# Substitutions in a minibinder against 4-hydroxybenzoyl-CoA thioesterase

The target was 4-hydroxybenzoyl-CoA thioesterase from the Terrabacteria group.

Target sequence: MNVTDGHGVVDDANPPFRFRLRTPIEIVDTDLGGIVYYGRYSVLADRGVVAYRRHLGIPALGVDGHYFVVRRMEVDYLSPARFEEAVDVWVRTPEIGRTSHVNEVAINDAETGQPRCRLRVVLVGVAGYEVSRPTRVPEDLAARLRAFEDGTGGG

Starting binder: MEYNRVIIEPGKQPLSGPKTEEGFRLLLDVLLYLIETSIVPEVREAFKRNYEEALKAYEEWRAAQ

All structures and binding effects were computed with a model, not measured.

## I7H and V30Q

Binder I7, in the strand, lay against target R72 and E74, while V30, in the first helix, touched target M73 and V75. Under I7H and V30Q, the predicted interface became far weaker. H7 hydrogen-bonded to target E74, and Q30 to target S42 and the Y38 backbone, but binder R5 lost its salt bridge to target E74. The new bonds may not have repaid the cost of burying polar groups.

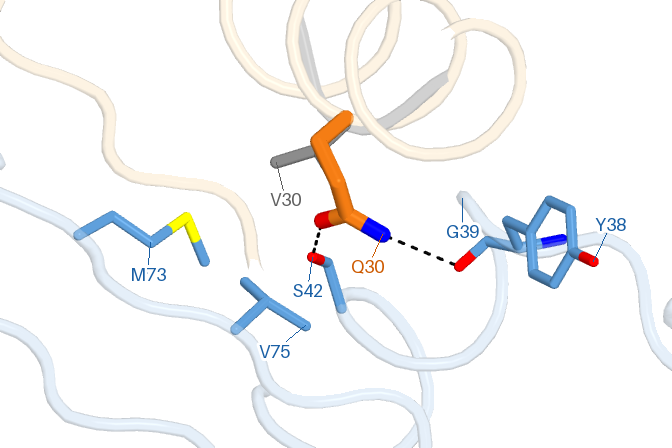
V30Q near target Y38, S42, M73 and V75, with the old side chain gray, the new one orange and target residues blue. In every panel, a dashed line is a polar contact in that particular model; the discussion ignores those that don't recur across predictions.

## P10R, L34F, I39F and E42K

In the starting binder, loop residues P10 and I39 touched target R71 and Y67, and helical L34 and E42 met target V70/M73 and V131, respectively. This variant was predicted to be strongly affinity-reducing. The new residues could not be placed reliably, leaving the cause unclear.

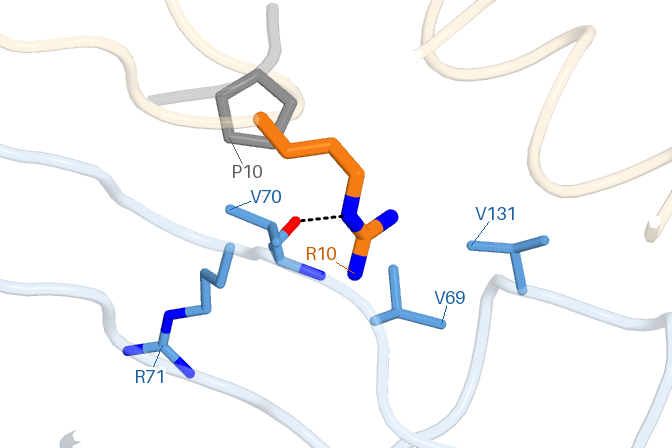
P10R near target V69, V70, R71 and V131.

## M1N, L26V, D29A and F47L

Binder M1 grazed target Y77, first-helix L26 and D29 leaned on target Y38 (D29 also on G39), and second-helix F47 covered target V70. The short version of the prediction: likely much worse binding. N1 remained peripheral and V26 added target Y77, but A29 hardly reached its partners and L47 had none. The smaller side chains probably left the surface underpacked.

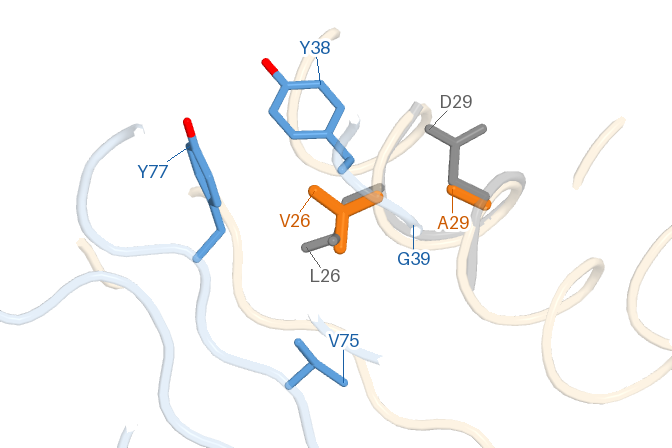
L26V and D29A near target Y38, G39 and Y77.

## E9F and P10L

Just after the binder's strand, E9 formed a salt bridge with target R72 and P10 rested on target R71. Following these substitutions, predicted binding was greatly reduced. L10 gained a backbone hydrogen bond to R71, and F9 still touched R72 but could not pair with its charge, a plausible cost.

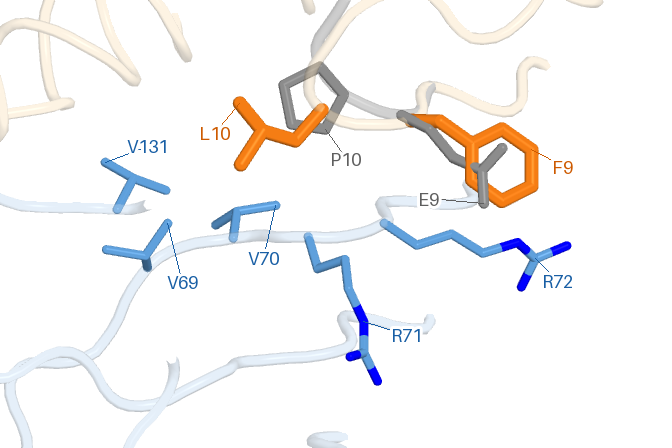
P10L and E9F near target R71 and R72.

## E9Q and L26H

Binder E9 paired with target R72, and L26 contacted target Y38. This variant was predicted to bind far less favorably than the parent sequence, still the starting binder. Q9 lost the salt bridge, and H26 reached target V75 while binder V6 stopped packing there. Losing the charge may again have mattered, though neither substitution was tested alone.

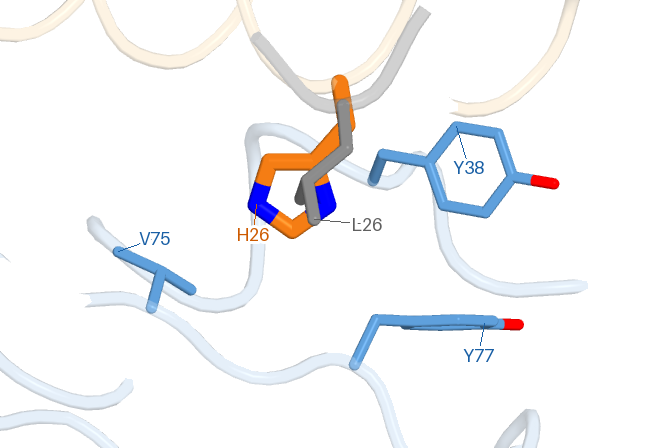
L26H near target Y38, V75 and Y77.

## Y3H and V30T

Binder Y3, in the opening loop, had no stable partner, while V30 sat against target M73 and V75. Under Y3H and V30T, the modelled interface became stronger, and both entered the parent sequence. H3 made no lasting contact in this model and T30 retained only M73, so the contacts did not explain the gain. Threonine's valine-like shape may fit where the longer glutamine did not.

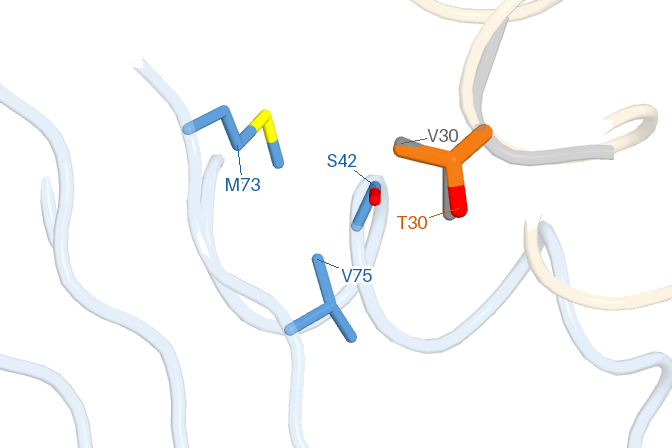
V30T near target S42, M73 and V75.

## E22D and F47H

Binder E22, in the first helix, touched target Y38, and F47 covered target V70. The variant was computed to reduce affinity sharply. D22 added a hydrogen bond to Y38, but H47 lost V70, as leucine had, suggesting that this contact needed phenylalanine's large nonpolar ring.

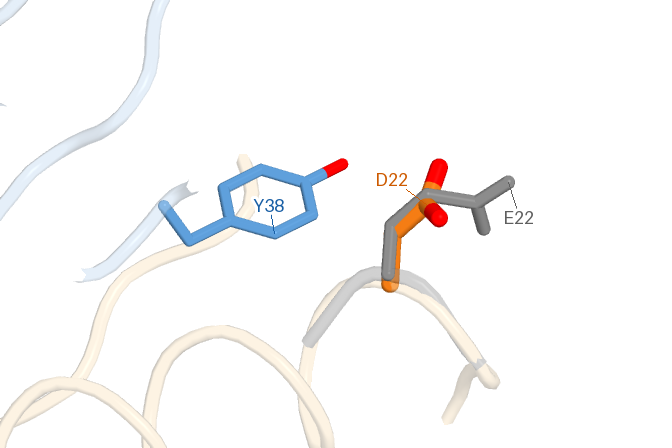
E22D beside target Y38.

## N4H, V6I, S16N and D29E

Binder strand residues N4 and V6 paired with the backbone of target Y77 and V75. Loop residue S16 had no partner, and D29 touched target Y38 and G39, hydrogen-bonding to the latter's backbone. In short, binding was expected to be better, and all four substitutions joined the parent sequence.

H4 added packing against target Y77, I6 preserved valine's contacts, and N16 stayed unengaged. E29 hydrogen-bonded to the backbones of both target Y38 and G39. Glutamate's extra reach and histidine's ring could each have helped.

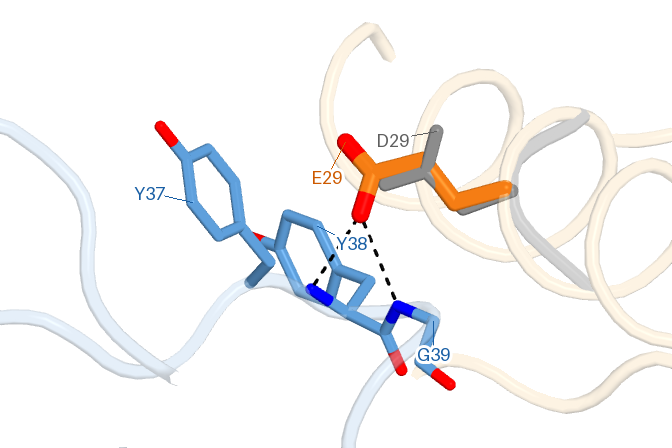
D29E near target Y37, Y38 and G39.

## T30S, L34F, I39M and F47V

Binder T30, L34 and F47 together covered target M73 and V70, while I39 met target Y67 and Y129. Following these substitutions, predicted binding was reduced. S30 only brushed the target, F34 lost M73, M39 lost Y67, and V47 lost V70. Thinner coverage of this hydrophobic surface was the likely cause.

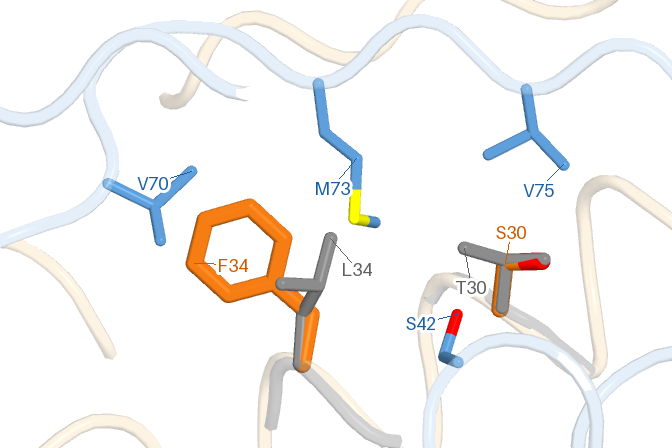
T30S and L34F near target S42, V70 and M73.

## R25Q and Y33H

In the binder's first helix, R25 touched target Y38, and Y33 lay on target S42 and V43. The variant was computed to bind about as favorably as the parent sequence, which was retained. Both new residues kept those contacts, and H33 hydrogen-bonded to target D46. Binder T30 lost target M73, perhaps offsetting that bond.

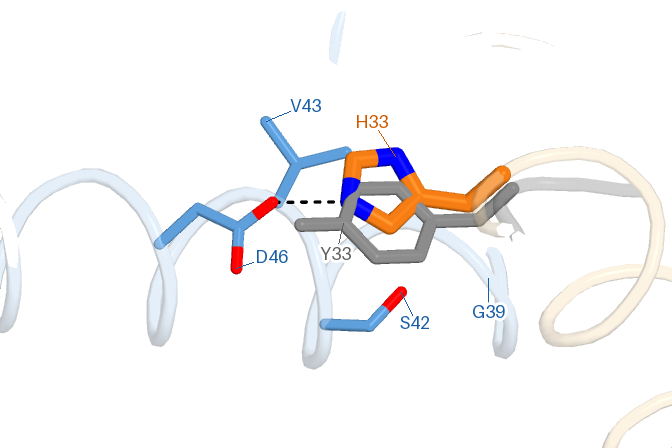
Y33H near target S42, V43 and D46.

## R5A, I6L, I7L and E29Q

Along the binder's strand, R5 formed salt bridges with target E74 and D76, I6 met target V75, and I7 met target R72 and E74. Binder E29 held the backbone of target Y38 and G39. Under these substitutions, the predicted interface became much weaker. A5 lost both bridges, L6 shifted its packing to target Y77, L7 kept its partners, and Q29 held only G39. The missing charges probably contributed.

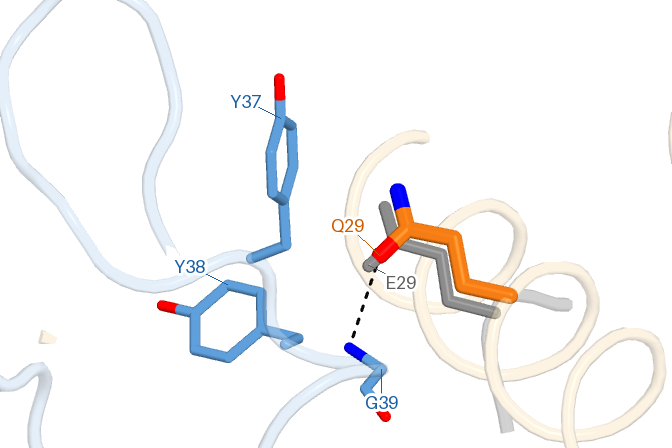
E29Q near target Y37, Y38 and G39.

## R5V, I6R, E9T and I39L

Binder R5 and E9 supplied the salt bridges, I6 touched target V75, and I39 touched target Y67 and Y129. This variant was modelled as strongly affinity-reducing. V5 took over the pairing with V75, R6 bridged to target E74, T9 bonded to the backbone of target R71, and L39 kept only Y129. The strand appeared to have slipped by one residue into a less suitable register.

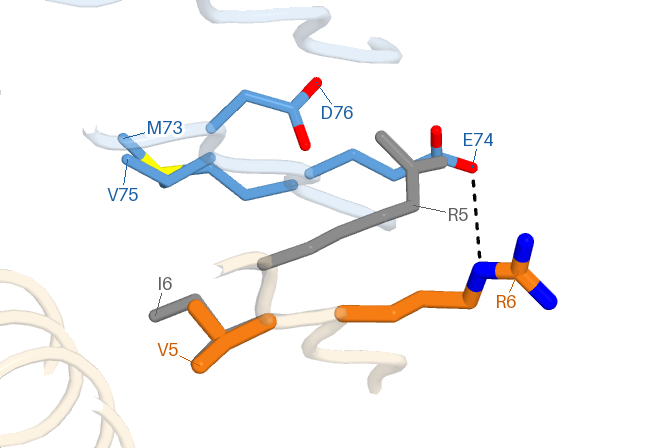
R5V and I6R near target E74, V75 and D76.

## H3R, R5Q, Y33L and V43K

In the parent sequence, H3 now touched target L78, R5 bridged target E74 and D76, and Y33 covered target S42 and V43. The binder's own V43, in its second helix, met target V69. The prediction in brief: likely far worse binding. R3, L33 and K43 kept their predecessors' partners, but Q5 lost both bridges, again pointing to position 5.

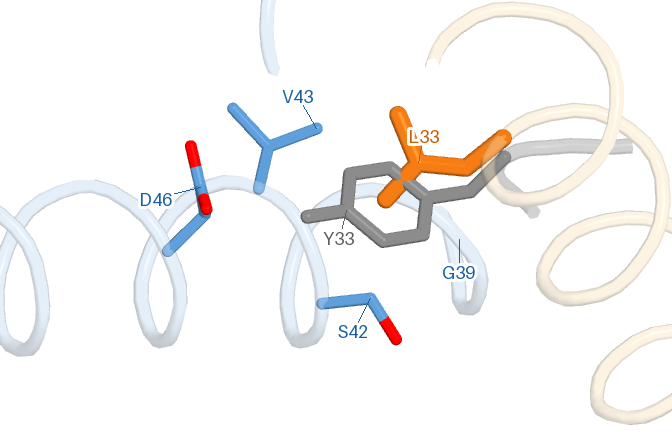
Y33L near target S42, V43 and D46.

## R5E, E29T, Y33F and V40I

Binder R5 engaged target E74 and D76, E29 held target Y38 and G39, Y33 covered target S42 and V43, and loop residue V40 met target V69 and Y129. Following the substitutions, computed binding fell steeply. E5 scarcely contacted the target, T29 lost Y38, and I40 lost V69, although F33 added target D46. An acid facing two target acids was probably repelled.

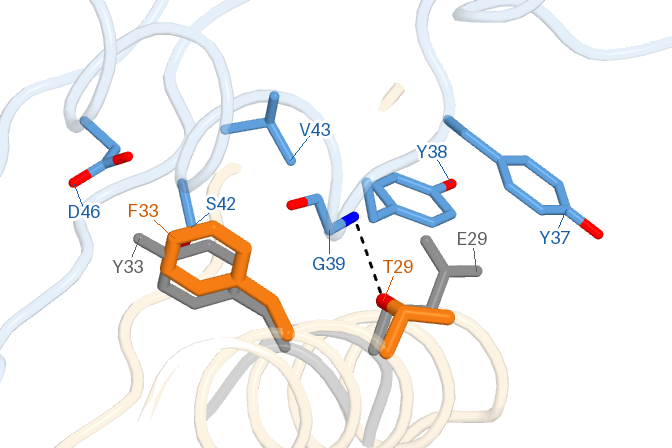
Y33F and E29T near target Y38, G39, S42 and D46.

## H4R, P10R, E29S and L34H

Binder H4 lay on target Y77, P10 on target R71, E29 on target Y38 and G39, and L34 on target V70 and M73. This variant was predicted to bind less favorably than the parent sequence. R4 preserved histidine's contacts, and R10 added hydrogen bonds to the backbone of V70 and R71. However, S29 lost Y38 and H34 lost V70, which may have outweighed those gains.

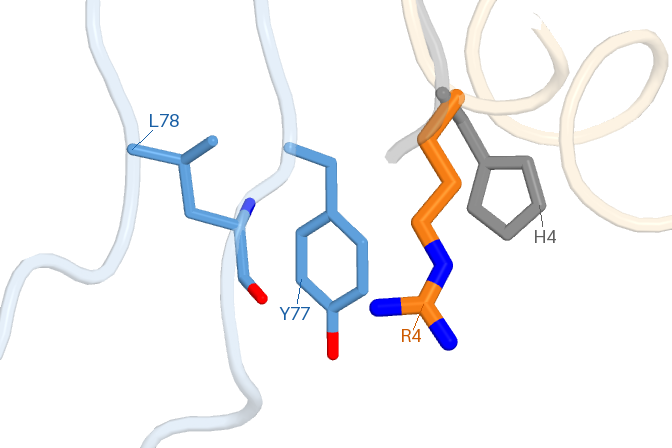
H4R near target Y77 and L78.

## K12R, E29D, Y33R and I39V

Binder K12, in a loop, had no stable partner. E29 held target Y38 and G39, Y33 covered target S42 and V43, and I39 met target Y67 and Y129. Under these substitutions, the predicted interface became weaker. R12 stayed unengaged and R33 gained a salt bridge to target D46, but D29 lacked the backbone hydrogen bonds and V39 only grazed Y129. Shortening those two side chains plausibly cost more than the bridge returned.

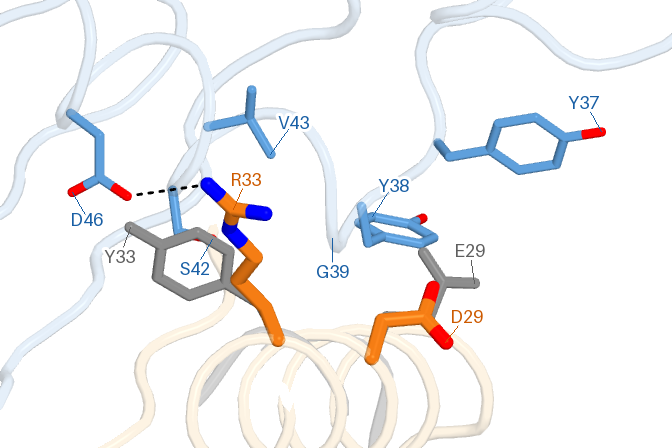
Y33R and E29D near target Y38, G39, V43 and D46.

## What the predictions favored

The best design carried Y3H, N4H, V6I, S16N, D29E and V30T. It was predicted to bind far better than the starting binder, through a confidently modelled interface.

Final binder: MEHHRIIIEPGKQPLNGPKTEEGFRLLLETLLYLIETSIVPEVREAFKRNYEEALKAYEEWRAAQ

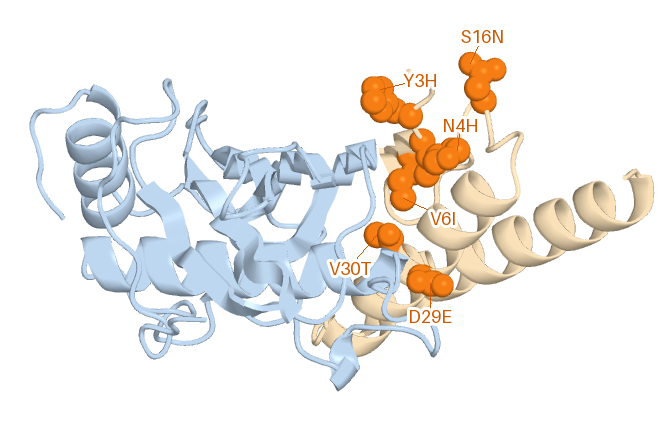
The final complex, with the target pale blue, the binder pale orange and side chains that differ from the start as orange spheres.

Every variant combined substitutions, so preferences at single positions remain inferences. The predictions favored a binder strand whose positions 4, 6 and 8 paired with the backbone of target Y77, V75 and M73, with histidine at 4 and a beta-branched hydrophobic residue at 6. Complementary charges flanked this pairing: binder R5 for target E74 and D76, and binder E9 for target R72. Every variant that replaced either was predicted to bind far worse.

On the binder's helices, the predictions favored glutamate at 29 to reach the backbone of target Y38 and G39, compact threonine at 30, and nonpolar L34 and F47 over target V70. Positions 25 and 33 tolerated glutamine and histidine together. The changes to avoid were removing the paired charges, shifting the strand's register, and shrinking positions 29 or 47. An extra hydrogen bond or salt bridge elsewhere did not make up for such losses.